The target is an OsmC family protein.

Target sequence: MPHKKIEVSTKMSEGWKVTAQVREHSLVIDQPSGGNEGANPLETFVFSLAGCISTIAKMVAREQKIELKGIEVDISADINTDGLIGKQSDDPVGFKSIDIKANIDAPLTDEEKQAFLDLVCHRCPIHENLLRPTVVTHSA

Starting nanobody, numbered sequentially along the chain: QVQLQESGGGLVQAGGSLRLSCAASGNTFSKLSMGWYRQAPGKEREFVAAITDRGFTLYADSVKGRFTISRDNAKNTVYLQMNSLKPEDTAVYYCASLNTGYWGQGTQVTVSS

Here is the predicted structure of the unmutated complex.
């Protein structure tokens, strides 16, 4: 099937910890300064981006018959948290910038690694979603 | 949506050259990574070359040093210069927009010995 629906449900009660059961997997989001039982929401978001890039890298390497021995992805994202805590700011509430660095272990030159990373990022759904608006609705 | 139209295929002697062109339509060509794939009879489609929106290139080992991919963003066109052609290069060559998964109809390249 070419269309797929991605669904996630979470629970939070008295504390800051947020839990989800995604199929057979348990996920936890928490606050480092609180219970510290998981990464915070912002960290989890950039983790999902790095994970998507890594997954797509394996797919692209297989399609192009490149021996990908490994990939490490480091993401740095800048944010001014004033907006999220309710203070006035001229900065956006979300990330101001996201920088992605990949260490690609493959028999490729540096130029070829740049080409490979560009192709991977073009096919990464999470990366692509950052570059254009998505229709978002909410209700209670 | 991207529409892709290949040209430049044909019959050529071994050792000869051909230049394939792929005209792309749509409103975002400069943001696309473009590539060439080929499919010989009875074989799976295989990667040949790619050129990214930033201009970086990647080649299959079997064509390195013989093929050159390039782009002209003013003309919305990607090219594949194929030199030192071998009978093994005989295939239908497809242009592709790698971001969107759109393919051209293909152009036949036949290399005679």
């Amino acid at each position: 099937m070419p269309h797929k629906k991605i669904e996630v449900s979470t629970k939070m009660s008295e504390g800051w910890k947020v839990t989800a059961q995604v199929r057979e997997h348990s996920l936890v989001i928490d606050q480092p300064s609180g219970g510290n039982e998981g990464a915070n929401p912002l960290e989890t978001f950039v983790f999902s981006l790095a994970g998507c890039i890594s997954t797509i890298a394996k797919m692209v390497a297989r399609e192009q018959k490149i021996e990908l021995k490994g990939i490490e992805v480091d993401i740095s994202a800048d944010i001014n948290t004033d907006g999220l805590i309710g203070k006035q700011s001229d900065d956006p509430v979300g990330f101001k910038s996201i920088d992605i660095k990949a260490n690609i272990d493959a028999p490729l030159t540096d130029e070829e690694k740049q080409a490979f990373l560009d192709l991977v990022c073009h096919r990464c759904p999470i990366h692509e979603n950052l570059l254009r608006p998505t229709v978002v609705t909410h209700s209670a | 949506q991207v529409q892709l139209q290949e040209s430049g295929g044909g019959l050529v002697q071994a050792g000869g050259s051909l230049r394939l062109s792929c005209a792309a339509s749509g409103n975002t060509f400069s943001k696309l990574s473009m590539g060439w794939y080929r499919q010989a009879p009875g074989k799976e489609r295989e990667f040949v070359a790619a050129i990214t929106d930033r201009g970086f290139t990647l080649y299959a080992d079997s064509v390195k040093g013989r093929f050159t991919i390039s782009r002209d963003n003013a003309k919305n066109t990607v090219y594949l210069q194929m030199n030192s052609l071998k009978p093994e290069d005989t295939a239908v060559y497809y242009c592709a927009s790698l971001n969107t998964g759109y393919w051209g109809q293909g152009t036949q390249v036949t290399v005679s010995s």

All structures and outcomes here are computed predictions, not experimental measurements.

## Variant 1

True or false: S33N/F56S is predicted to cost the binder some of its binding.

Prediction: True, binding is lost, and the starting design remains the template for further mutations. In it, S33 in CDR1 hydrogen-bonds to target H122, and F56 in CDR2 lies against target Q114 and A115. The variant cannot be placed reliably, and either mutation could be responsible.

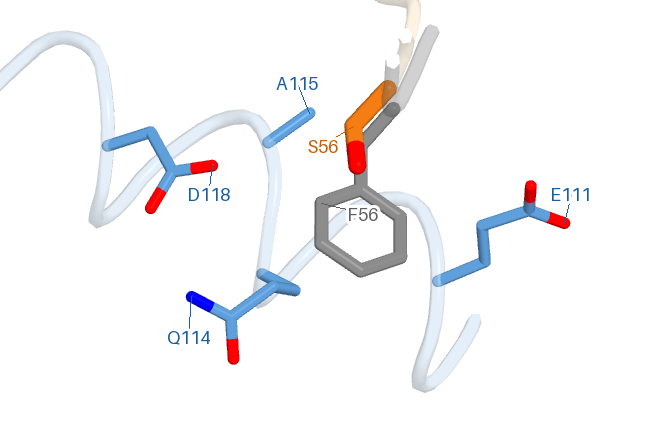
F56S near target E111, Q114, A115 and D118, with the old side chain gray, the new one orange and target residues blue. Each close-up shows one of several predicted models, with close polar atoms joined by dashes; the text follows the consensus of the predictions, so the two can differ.

## Variant 2

Is predicted binding enhanced by R54K?

Prediction: No, it is diminished. R54 in CDR2 forms a salt bridge with target D118 and a hydrogen bond to target Q114. Lysine keeps the charge but may not reach both partners, though its placement is uncertain.

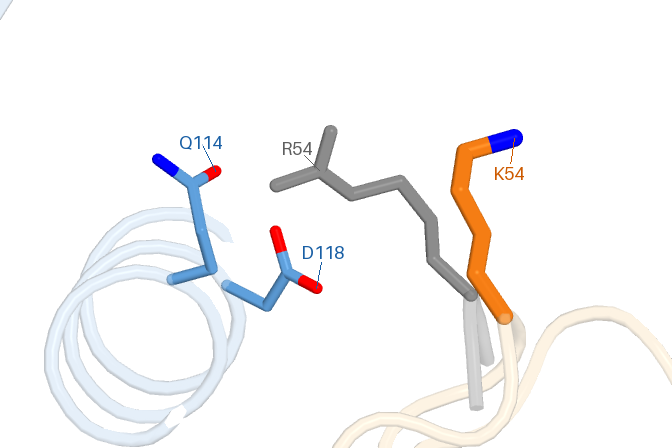
R54K overlaid on the template's pose, near target Q114 and D118.

## Variant 3

If F56R were adopted, would it be worth keeping?

Prediction: No, binding declines. The aromatic ring against target Q114 and A115 gives way to a flexible, charged chain. Lost packing may be the cause, but no dependable pose confirms it.

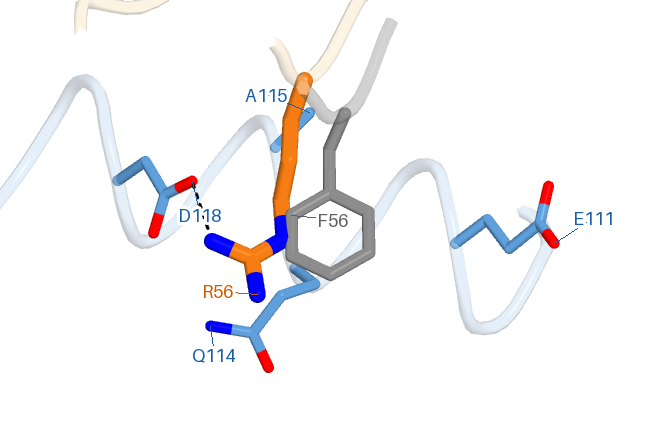
F56R near target E111, Q114, A115 and D118.

## Variant 4

True or false: K31G/F56L/L58M is expected to weaken binding.

Prediction: True, binding weakens. In the template, K31 in CDR1 only grazes target H122, while F56 meets target Q114 and A115, and L58 meets target E112. The new contacts are unresolved, and no single mutation can be blamed.

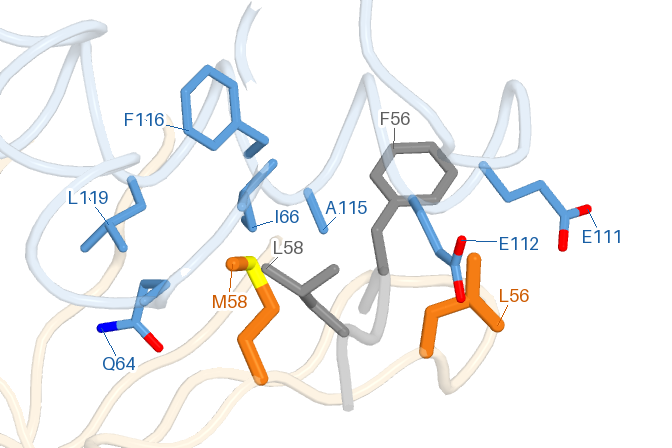
L58M and F56L near target E111, E112, A115, F116 and L119.

## Variant 5

Does L98Y enhance modelled binding?

Prediction: Yes, it is enhanced, and this variant becomes the template. L98 in CDR3 rests against target L119. Tyrosine keeps that contact, reaches target R123 and hydrogen-bonds to target Q64, suggesting that a ring with a polar tip suits this mixed surface.

Elsewhere, framework Y37 gains packing and a hydrogen bond with target E63, and binder S33 settles against target H122. Hydrogen bonds from binder D53 to target H122 and binder T57 to target E111 are lost.

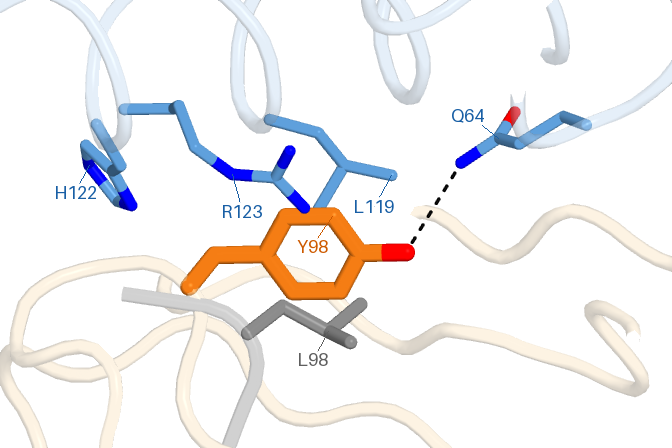
L98Y near target Q64, L119, H122 and R123.

## Variant 6

Would S33L/L58F/N99P be worth keeping?

Prediction: No, binding declines sharply. Binder S33 and N99, the latter in CDR3, both hydrogen-bond to target H122, which leucine and proline side chains cannot do. L58F also adds bulk beside target E112. Any of these could matter, and no reliable pose emerges.

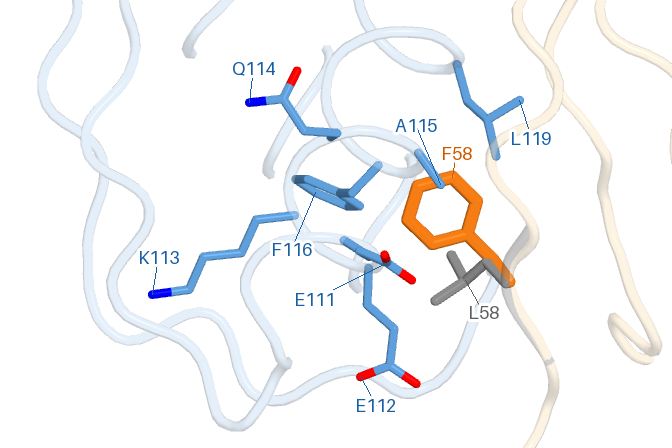
L58F overlaid on the template's pose, near target E112, A115, F116 and L119.

## Variant 7

True or false: D53F would cost the binder some predicted binding.

Prediction: False; it gains binding, and F53 enters the template. D53 in CDR2 touches target H122 but sits near another negative charge, target D118. Phenylalanine packs against both, probably relieving repulsion while adding contact surface.

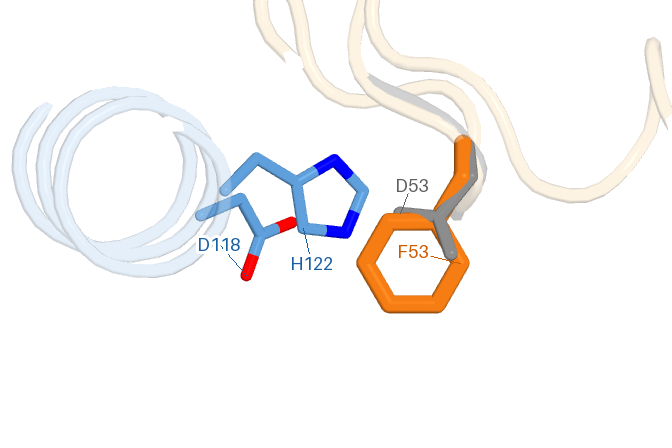
D53F near target D118 and H122.

## Variant 8

Is computed binding enhanced by T52R?

Prediction: No, it is greatly diminished. T52 in CDR2 nestles against target A115, D118 and L119 and hydrogen-bonds to that aspartate. The variant has no trustworthy pose, but arginine is plausibly too large here despite its complementary charge.

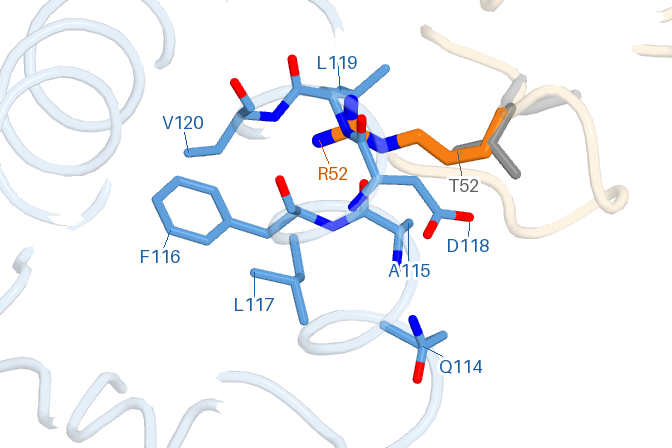
T52R overlaid on the template's pose, near target A115, D118 and L119.

## Variant 9

If T28D/T52S were adopted, would it be worth keeping?

Prediction: Yes, binding improves, and both mutations join the template. S52 keeps the hydrogen bond and packing with target D118 but gives up target A115 and L119. Binder position 28 makes no steady contact before or after. A small hydroxyl side chain seems sufficient at 52, but the contacts do not explain the gain, and neither mutation is tested alone.

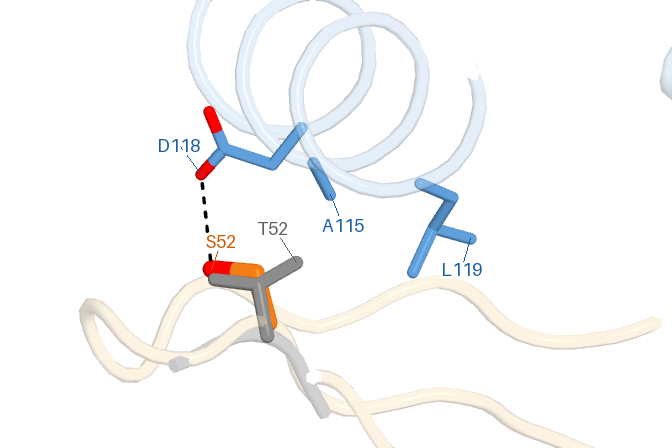
T52S near target A115, D118 and L119.

## Variant 10

True or false: K31R/F56R is predicted to reduce binding.

Prediction: True, and by a large margin. Binder K31 merely brushes target H122, whereas F56 now lies against target E111, Q114 and A115. Losing the ring may be the larger disturbance, but the mutations come together and the new pose is uncertain.

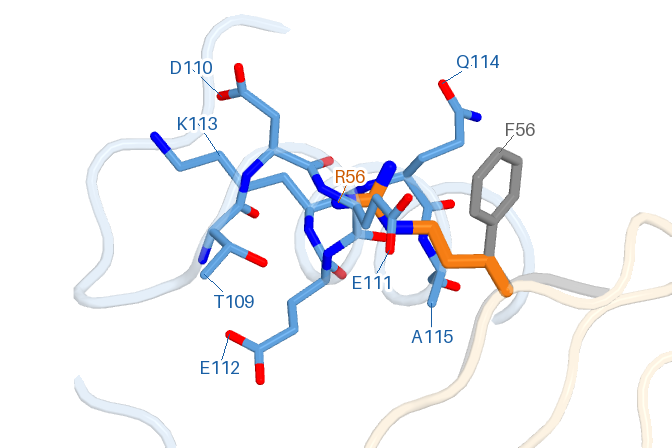
F56R overlaid on the template's pose, near target E111, Q114 and A115.

## Variant 11

Does F53S/Y98L enhance predicted binding?

Prediction: No, it falls steeply. Two binder rings disappear: F53, which covers target D118 and H122, and Y98, which engages target Q64, L119 and R123. The variant cannot be positioned with confidence, but the loss fits the earlier gain from each ring.

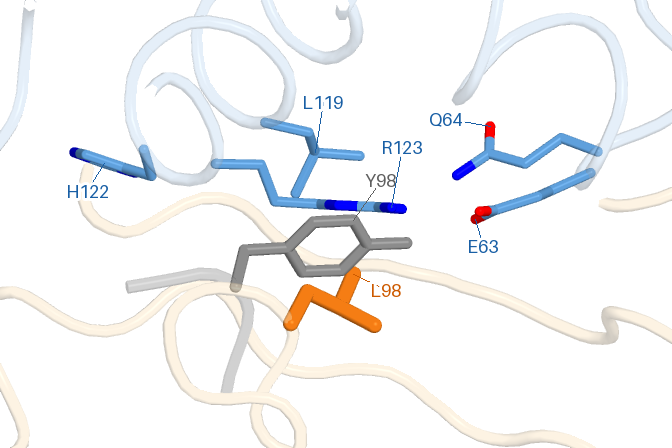
Y98L near target E63, Q64, L119, H122 and R123.

## Variant 12

Would K31R/F53L be worth adopting?

Prediction: No, binding declines markedly. L53 touches target D118 and H122 as phenylalanine does, and R31, like lysine, only skims target H122. These similar contacts do not explain the drop.

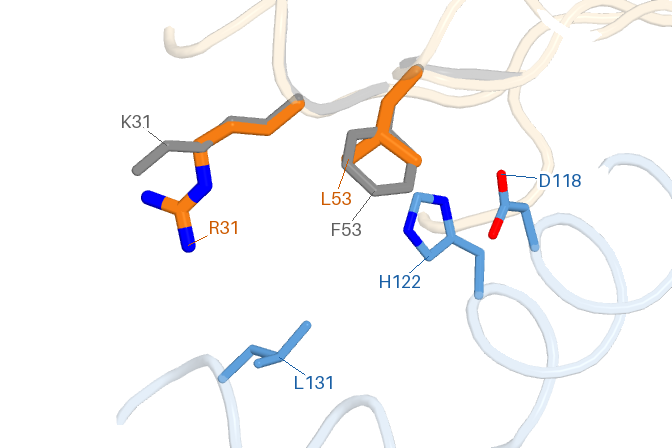
F53L and K31R near target D118, H122 and L131.

## Variant 13

True or false: on the current template, R54K is expected to cost some binding.

Prediction: False; binding is retained at about the same level, and the template keeps R54. Both side chains form a salt bridge with target D118. Arginine here already lacks its hydrogen bond to target Q114, so there may be less to lose than in variant 2.

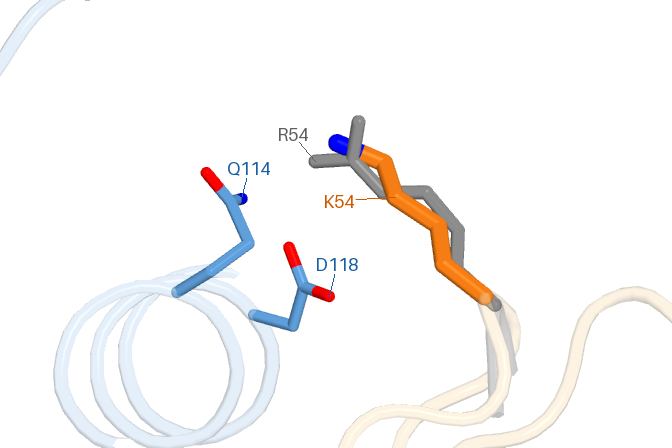
R54K near target Q114 and D118.

## Variant 14

Is modelled binding enhanced by F53D?

Prediction: No, it is diminished. Aspartate still touches target H122, but it replaces packing against target D118 with a nearby like charge. This mirrors variant 7 and supports the idea of repulsion.

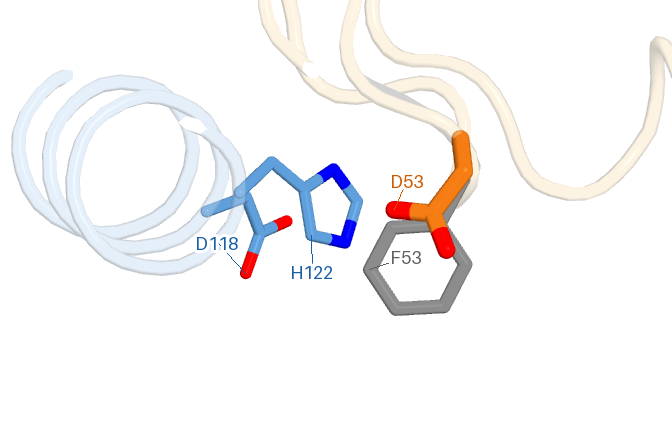
F53D near target D118 and H122.

## Variant 15

If S33G/F53D/F56R were adopted, would it be worth keeping?

Prediction: Yes, binding improves, and all three mutations are carried forward. G33 loses serine's hydrogen bond and most of its contact with target H122, while D53 now hydrogen-bonds to that histidine, including a backbone bond. R56 lies along target Q114 and A115 and forms a salt bridge with target D118. Binder L58 also gains contact with target L119, and Y98 a backbone hydrogen bond to target R123.

F53D and F56R are each unfavorable alone on the templates tried, so context appears decisive. Glycine may make room for D53, while R56 may offset the like charges of binder D53 and target D118. No variant isolates these contributions.

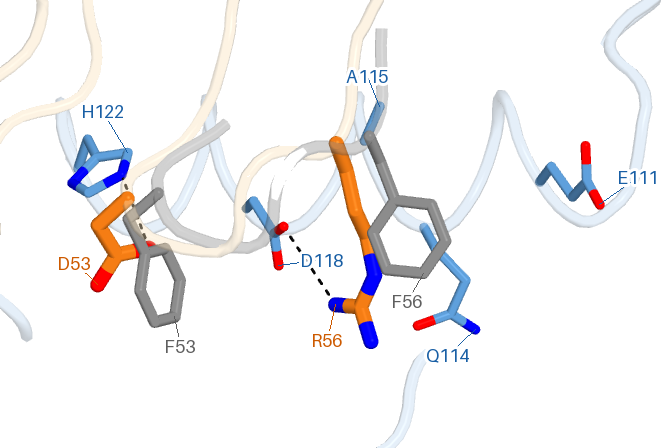
F56R and F53D near target E111, Q114, A115, D118 and H122.

## The design and its target

Variant 15 is the best design overall, with far better predicted binding than the start and a confidently modelled interface. Its net mutations are T28D/S33G/T52S/F56R/L98Y.

Final sequence: QVQLQESGGGLVQAGGSLRLSCAASGNDFSKLGMGWYRQAPGKEREFVAAISDRGRTLYADSVKGRFTISRDNAKNTVYLQMNSLKPEDTAVYYCASYNTGYWGQGTQVTVSS

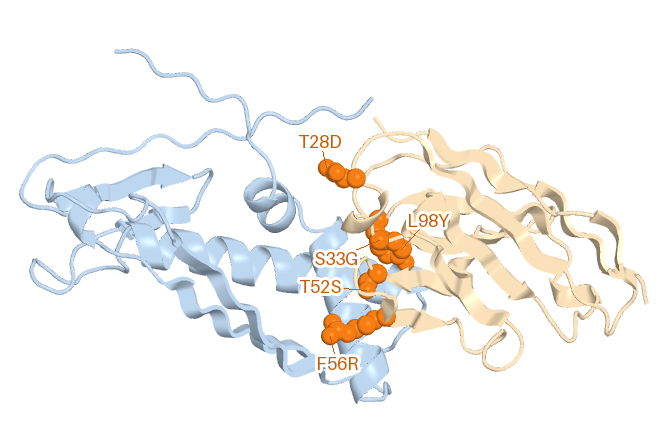
The final complex, with the target pale blue, the binder pale orange and side chains that differ from the start as orange spheres.

The predictions favor a binder that covers the target's helical surface around A115, D118, L119, H122 and R123. In CDR3, they favor tyrosine at 98, which links that surface to target Q64, alongside a retained N99 hydrogen-bonding to target H122. In CDR2, they favor a small hydroxyl side chain at 52 for target D118, while L58 supplies hydrophobic packing. Framework Y37, F47 and K64 meet target E63, Q64 and E112 respectively, though no variant tests them.

At binder position 53, phenylalanine is preferred alongside S33 and F56, but the best prediction combines G33, D53 and R56. The predictions argue against arginine at 52, leucine at 98, and introducing D53 or R56 alone. Every variant that replaces F56 outside that three-residue combination fares worse, so these positions are best chosen together.